# Editing a nanobody against a phage head-tail adaptor

The target, a phage head-tail adaptor from Hyphomicrobiales: MRGAVPPVGTLRDRVQLQRRDMALMPDGGHETLFLPITSVWARVRSRSARIMREGDGRAATSTHAVVLRFRKDLKPGDRIVYRGRALEIVEAEDLNGRRAYLSCLCAETAMVG

The starting nanobody (VHH): EVQVVESGGGLVQPGGSLRLSCAASGFTVPFSELLVGWYRQAPGNQHERVAIILKEGDTLYPDSVKGRFTISRDNAKNTGYLQMNSLKSEDTAVYYCATIEIENHRIKGAYWGQGTQVTVSS

Modelled complex:
């Protein structure tokens, strides 16, 4: 993951952070849920989409760099929701090791025509 | 002791309606803090989520029931509901109410009742 520290005041995108968790169901199966944590200001930068076949349809997978104020509670598999789009965290990194900003590499898959 | 009791199932004709109820008690948190979900299981199949309502009131439905099923809750009565309209034979299943306790943004437990049978048959 690459990125410079954003200038002060460039965290202007509103996002909702969600934690992935699993409930053990009575039949022994698992139910994955995404539980809201909070909404924060972030900088979202979208990358190009890659289109690939998935079943009988086509899917676009795109990557997003999401920078927000540093926090410890986001892990791969958690989600960042931006303008109704679910961005799965693939990697989260303390930007420059200073505990000021967290840089998240996120993936989104959307079905396209 | 946590208890979840489903009711309101029965036999209906295709195109009919049923309203299921989910009474919950015994949680250490108010009912309003729970996530409530309806799940169903037909013989030989895995369970399927058909509705969930978050504590904030947002609802989620799969395409198979969207527009036909409506989940709601009455926090004053500690009760969840599933209104099922335009029922199809494919909706035949045992329906379970799941109540999901959340603490510190983590699932602490999920509880089901014994289920209520819904049969859609001409």
């Amino acid at each position: 993951m690459r990125g410079a520290v954003p200038p002060v005041g460039t965290l202007r995108d509103r996002v909702q952070l969600q934690r992935r968790d699993m409930a053990l169901m009575p039949d022994g199966g698992h139910e994955t849920l995404f539980l809201p944590i909070t909404s924060v200001w972030a900088r979202v930068r979208s990358r190009s989409a890659r289109i690939m076949r998935e079943g009988d349809g086509r899917a676009a997978t795109s990557t997003h760099a999401v920078v927000l104020r540093f926090r410890k509670d986001l892990k791969p598999g958690d989600r960042i929701v931006y303008r109704g789009r679910a961005l799965e965290i693939v990697e989260a990194e303390d930007l420059n090791g200073r505990r000021a900003y967290l840089s998240c590499l996120c993936a989104e898959t959307a079905m396209v025509g | 002791e946590v208890q979840v009791v489903e009711s309101g199932g029965g036999l209906v004709q295709p195109g009919g309606s049923l309203r299921l109820s989910c009474a919950a008690s015994g949680f250490t948190v108010p009912f309003s803090e729970l996530l409530v979900g309806w799940y169903r299981q037909a013989p030989g199949n895995q369970h399927e989520r058909v509705a969930i309502i978050l504590k904030e009131g947002d609802t989620l439905y799969p395409d198979s029931v969207k527009g036909r099923f409506t989940i709601s809750r009455d926090n004053a009565k500690n009760t969840g509901y599933l209104q099922m309209n335009s029922l199809k034979s494919e909706d035949t299943a045992v329906y379970y109410c799941a109540t999901i306790e959340i603490e510190n943004h983590r699932i602490k437990g999920a509880y089901w009742g014994q289920g209520t049978q819904v049969t859609v048959s001409s």

The site lies mainly on the target's strands, at Q16, R19 to M25 and E31 to I37, with loop residues P26, D27, K75, V112 and G113 nearby. The starting binder meets it with framework residues and CDR3, the third of its variable loops. Numbering is sequential along each chain, not an antibody scheme.

All structures and binding changes here are computed, not measured. Each round is compared with the best design so far, called the parent.

## Round 1: R106L

Problem: What happens when leucine replaces this CDR3 arginine?

Solution: Predicted affinity decreases sharply. Binder R106 lies close to the like charges of target R19 and K75, but it also rests against R19. With leucine, the binder cannot be placed confidently, suggesting that the long side chain offers more than its charge costs. R106 stays.

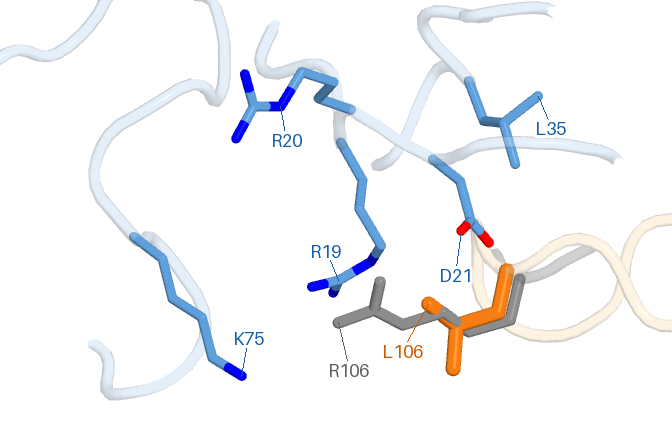
R106L overlaid on the parent's pose, with the old side chain gray, the new one orange and target residues, including R19 and K75, blue. Here and below, any dashes link polar atoms that lie close in one sampled model; the description keeps to bonds found in a majority of the models.

## Round 2: L54F

Problem: How does phenylalanine compare with leucine in CDR2?

Solution: Predicted affinity increases, and L54F is carried forward. Leucine has no steady partner, whereas the ring reaches target P36, plausibly because aromatic faces fit well against proline. Binder R106 also gains a hydrogen bond to the backbone of target R20.

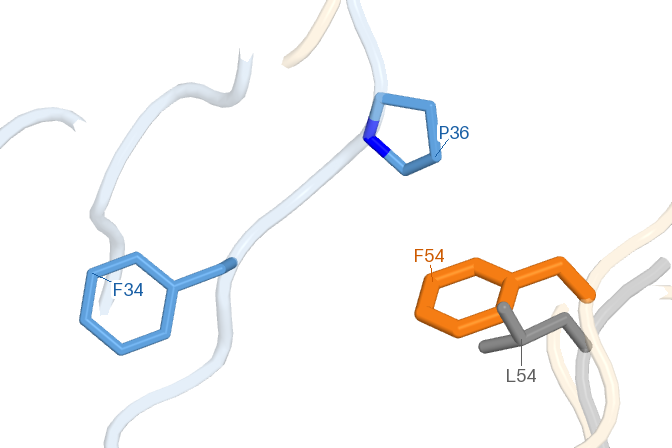
L54F beside target F34 and P36.

## Round 3: I107V

Problem: What does trimming one carbon from this CDR3 isoleucine do?

Solution: Predicted affinity holds about level, so the parent stays. Valine preserves the backbone hydrogen bond to target D21 and the packing along D21, M22 and A23. A smaller branched hydrophobe appears sufficient.

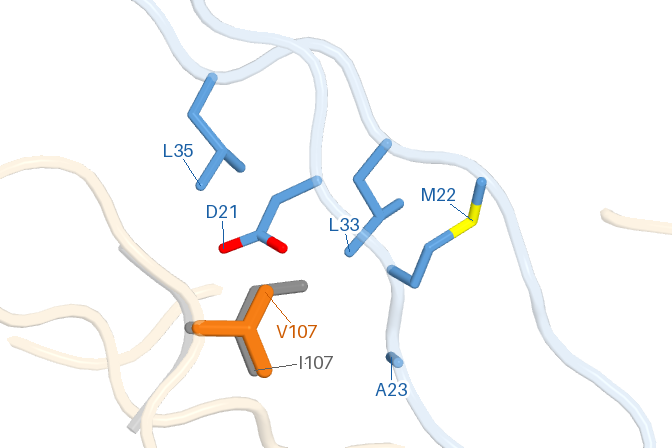
I107V with target D21, M22 and A23.

## Round 4: R106E

Problem: What follows from reversing the charge at CDR3 position 106?

Solution: Predicted affinity decreases, and arginine remains. Glutamate might seem a natural partner for target R19 and K75, yet it only grazes target D21 and L35. The R19 packing and R20 hydrogen bond disappear, and opposite charge apparently cannot compensate.

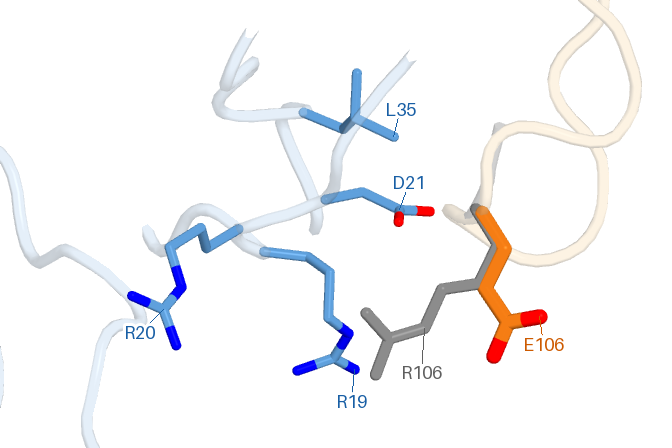
R106E near target R19, R20, D21 and L35.

## Round 5: E101I and A110V

Problem: How do two more hydrophobic side chains fare in CDR3?

Solution: The pair leaves predicted affinity essentially unchanged and is not kept. Binder V110 settles against target A23, which alanine only brushes. Position 101 has no steady target contact as either glutamate or isoleucine.

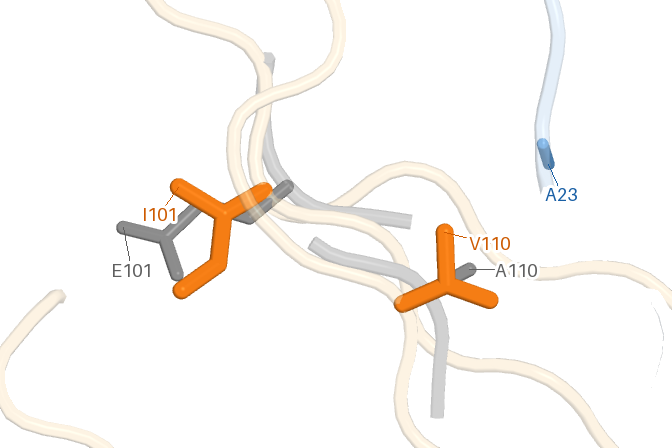
A110V and E101I, shown with target A23.

## Round 6: R106Q and I107L

Problem: What if these CDR3 neighbours become glutamine and leucine?

Solution: A large decrease in predicted affinity leaves the parent in place. The original pair contacts target R19 through A23, while the variant has no reliable docked arrangement. Glutamine shortens one side chain and leucine moves the branch in the other, but their effects cannot be separated.

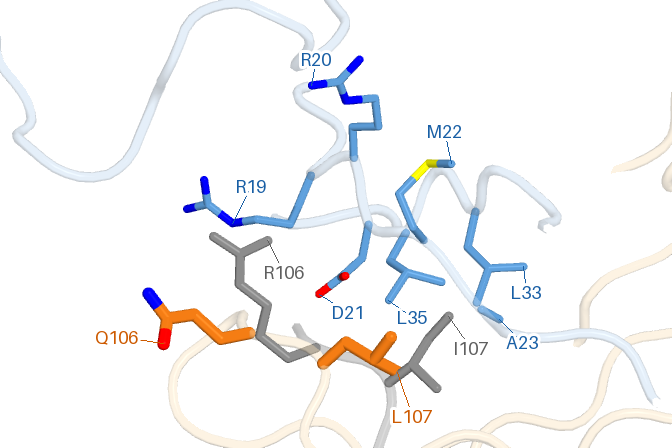
R106Q and I107L along target R19 to A23.

## Round 7: L35F and I102W

Problem: What comes of aromatic rings at these CDR1 and CDR3 positions?

Solution: Predicted affinity decreases steeply, and neither edit is kept. Both rings press against the target's own L35, but binder R49 and H105 lose their hydrogen bonds to the backbones of target T32 and P36, respectively. The added bulk may shift the surrounding interface.

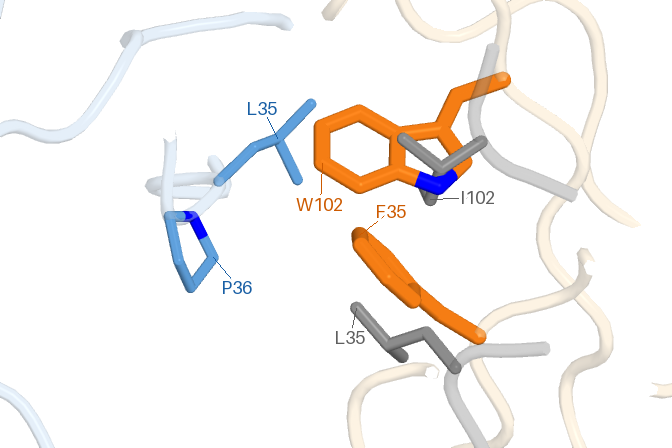
Binder edits L35F and I102W beside target L35 and P36.

## Round 8: N104A and H105W

Problem: How does CDR3 respond when one side chain shrinks and the next grows?

Solution: Predicted affinity decreases, so the parent stands. Binder W105 still meets target I37 but lacks histidine's hydrogen bond to the target P36 backbone. Position 104 skims target R19 either way. The missing bond may contribute, though neither edit is tested alone.

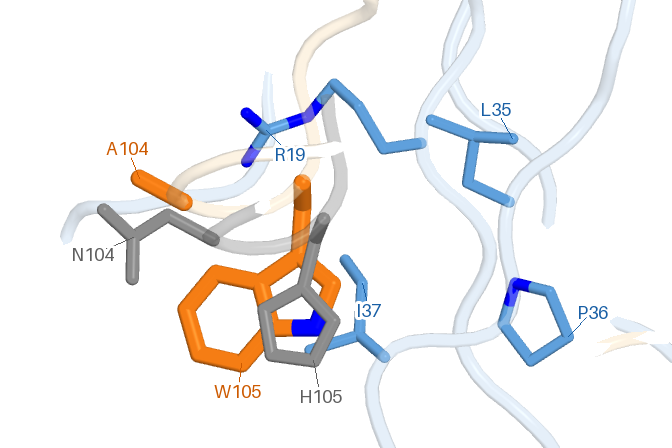
N104A and H105W with target R19, P36 and I37.

## Round 9: N104D

Problem: What does a negative charge do at CDR3 position 104?

Solution: There is little change in predicted affinity, and asparagine stays. Both residues make only glancing contact with target R19, probably too little for charge attraction to matter.

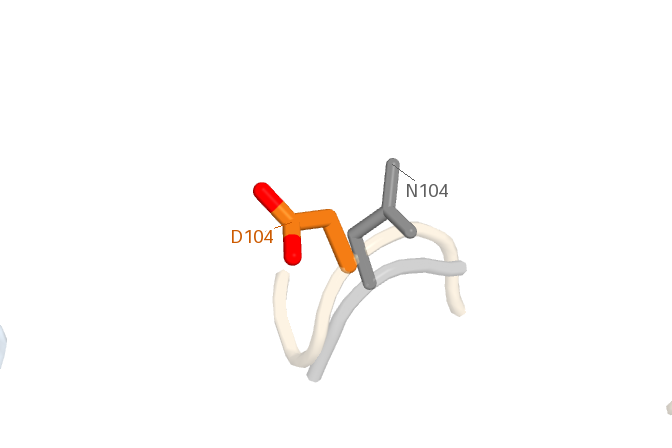
N104D, with no target residue close enough to draw.

## Round 10: N104D and R106I

Problem: What if that aspartate comes with isoleucine at 106?

Solution: Predicted affinity decreases, and the pair is dropped. Binder D104 has no steady partner, while I106 only brushes target R19, D21 and L35, without arginine's bond to R20. Since N104D alone is neutral, R106I is the likelier cause.

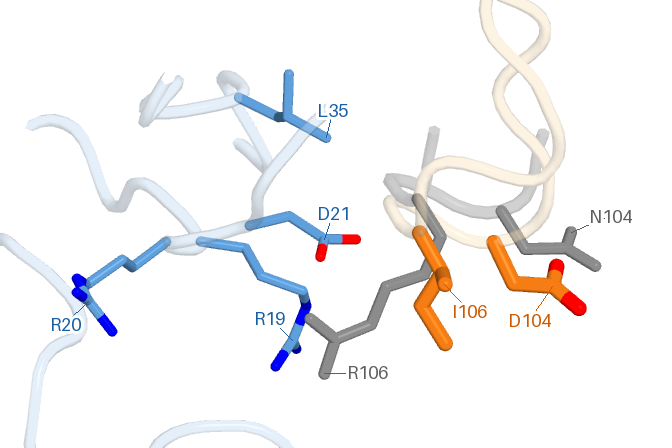
N104D and R106I near target R19, R20 and D21.

## Round 11: L35A and E56N

Problem: How do alanine in CDR1 and asparagine in CDR2 fare together?

Solution: Predicted affinity increases, and both edits join the parent. Binder A35 gives up a faint contact with target L35, while N56 reaches target P36, where glutamate has no steady contact. Elsewhere, binder I52 meets target L33, binder F54 meets target L35, and binder D58 hydrogen bonds to target Q16, although binder R49 loses its bond to target T32. Smaller side chains may let CDR2 settle closer, but the credit belongs to the pair.

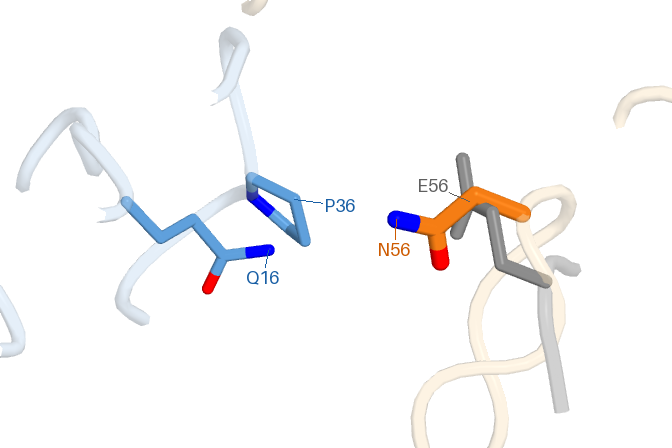
E56N beside target Q16 and P36.

## Round 12: D58S and Y61G

Problem: What is the effect of shortening two CDR2 residues?

Solution: Predicted affinity decreases, so both originals remain. Binder S58 lacks aspartate's hydrogen bond to target Q16, and G61 loses a light touch on target G113. The lost bond is a plausible cause, though glycine may also loosen the backbone.

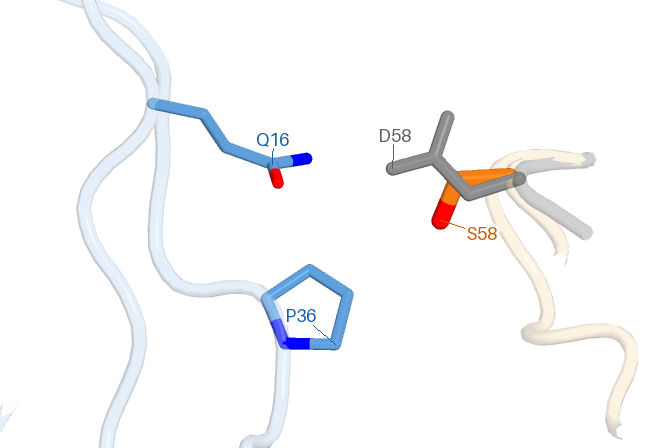
D58S with target Q16 and P36.

## Round 13: R106W

Problem: How does tryptophan compare with arginine at this CDR3 position?

Solution: Predicted affinity is about the same, and R106 is retained. Tryptophan lies against target R19, D21 and K75. Its broad ring suits cationic neighbours, which may offset the missing bond to R20. Binder H105 also loses its bond to target P36, so that bond seems dispensable here.

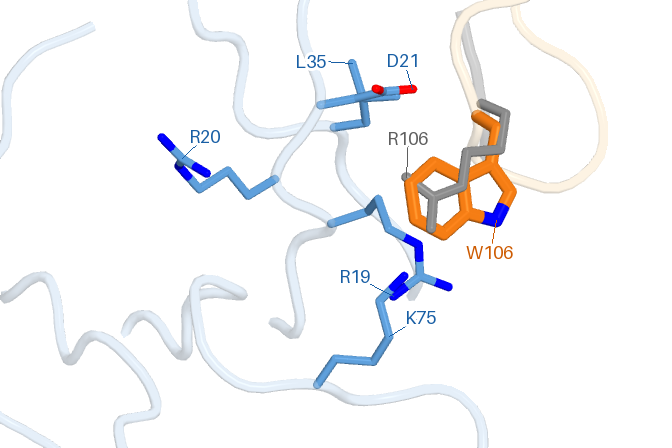
R106W among target R19, D21 and K75.

## Round 14: I107N

Problem: What happens with a polar amide at CDR3 position 107?

Solution: Predicted affinity decreases greatly, and isoleucine stays. In this parent it touches target D21, M22, A23, L33 and L35, a largely hydrophobic patch. Asparagine yields no dependable model of the complex, perhaps because burying an amide there is costly.

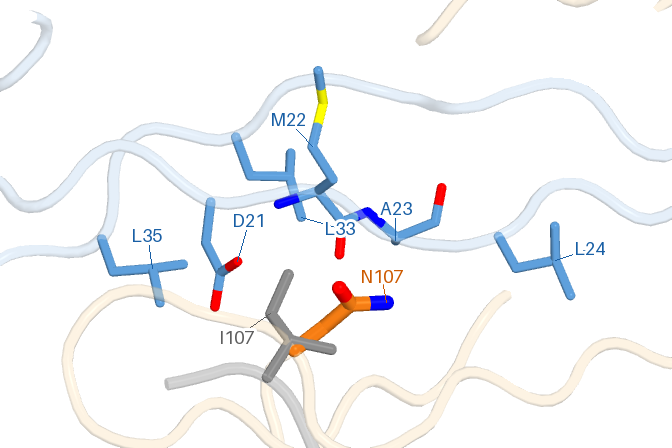
I107N overlaid on the parent's pose, with target D21, A23, L33 and L35.

## Round 15: Y61S

Problem: What if serine replaces this CDR2 tyrosine?

Solution: Predicted affinity hardly moves, leaving the parent as it is. Either residue just grazes target G113. The ring seems unnecessary, which points to D58S or glycine's flexibility as the trouble in round 12.

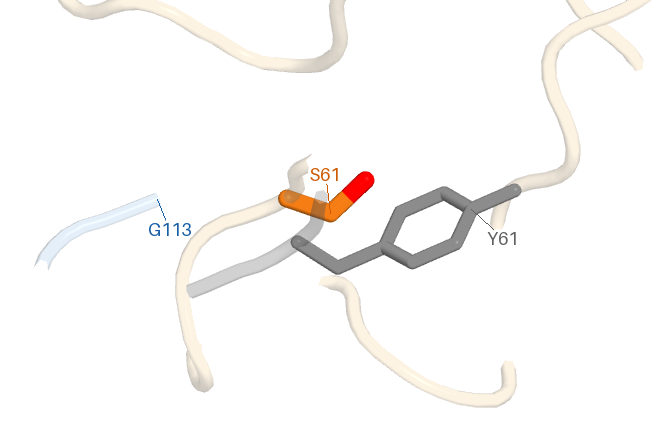
Y61S near target G113.

## Round 16: R106K and I107W

Problem: How do lysine and tryptophan work side by side in CDR3?

Solution: The pair sharply decreases predicted affinity and is discarded. The parent's residues span target R19 to A23 and reach L33 and L35, but the variant's placement is too uncertain to compare contacts. Keeping the positive charge is not enough here, and tryptophan may crowd the patch.

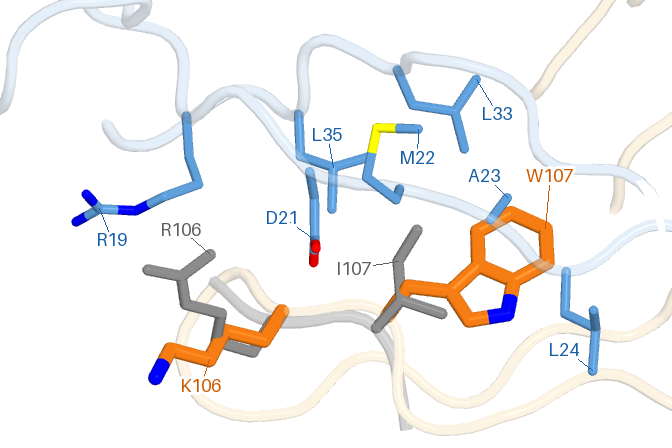
R106K and I107W with target R19, D21, A23 and L33.

## Round 17: A110V

Problem: What does valine at CDR3 position 110 do on its own?

Solution: Predicted affinity increases, and A110V is carried forward. Alanine only skims target A23 and L24, while valine's extra methyl groups sit against A23, probably filling a small gap. Round 5 includes E101I and uses an earlier parent, and either difference could explain its neutral result.

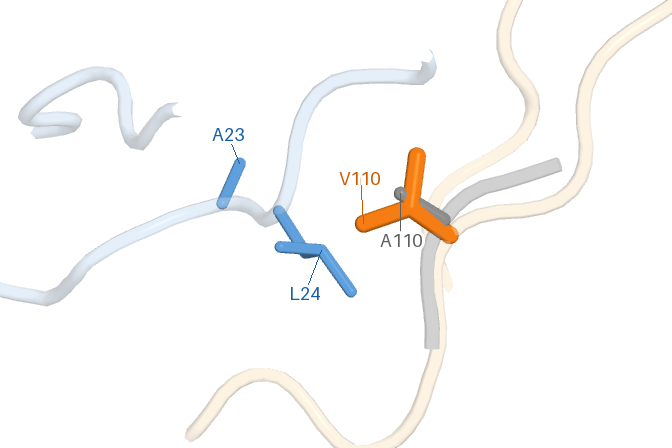
A110V beside target A23 and L24.

## Round 18: I107R

Problem: What follows from arginine at CDR3 position 107?

Solution: Predicted affinity decreases, so I107 remains. Arginine forms salt bridges with target D21 and E31 and hydrogen bonds to their backbones, but gives up packing on target A23 and L35. Binder F54 and N56 also lose target P36, and binder D58 loses its bond to target Q16. The new charge pairs seem to come at CDR2's expense.

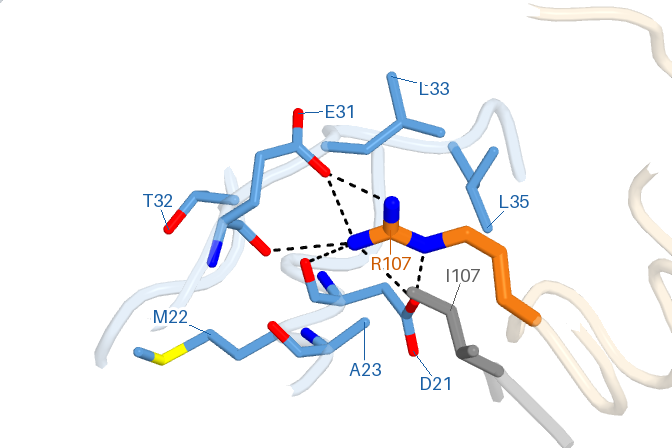
I107R among target D21, A23, E31 and L33.

## The resulting design

The best design overall carries L35A, L54F, E56N and A110V. Its predicted affinity is far above that of the start, and its interface is modelled with confidence.

Its sequence: EVQVVESGGGLVQPGGSLRLSCAASGFTVPFSELAVGWYRQAPGNQHERVAIIFKNGDTLYPDSVKGRFTISRDNAKNTGYLQMNSLKSEDTAVYYCATIEIENHRIKGVYWGQGTQVTVSS

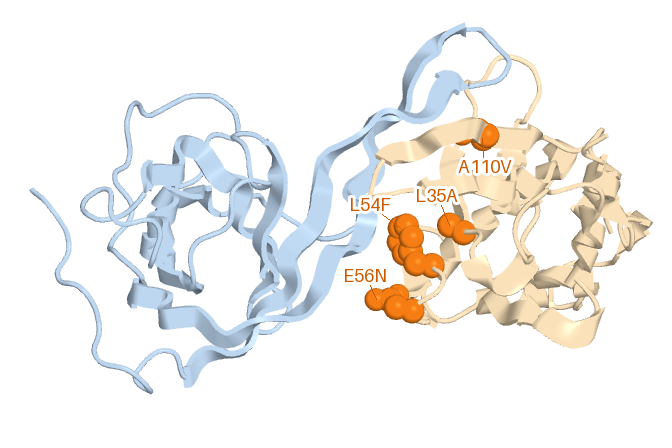
The whole complex, with the target pale blue, the binder pale orange and side chains that differ from the start as orange spheres.

## What this target wants from a binder

In CDR3, the predictions favor isoleucine or valine at 107, covering the patch around target A23 while its backbone bonds to target D21. Position 106 needs a large side chain that packs against target R19, such as arginine or tryptophan. Valine at 110 adds contact with target A23, while binder I102 and H105 cover target L35 and I37.

In CDR2, they favor phenylalanine at 54 against target P36, and N56 together with A35 in CDR1, with binder D58 bonding to target Q16. Framework residues Y39, H47, R49 and W112, untested by edits, hold the region around target M25, P26 and E31, including a salt bridge from R49 to E31.

The predictions argue against leucine, glutamate and probably isoleucine at 106, asparagine or arginine at 107, and paired aromatic bulk at binder positions 35 and 102. On this surface, they favor keeping close packing over trading it for complementary charge.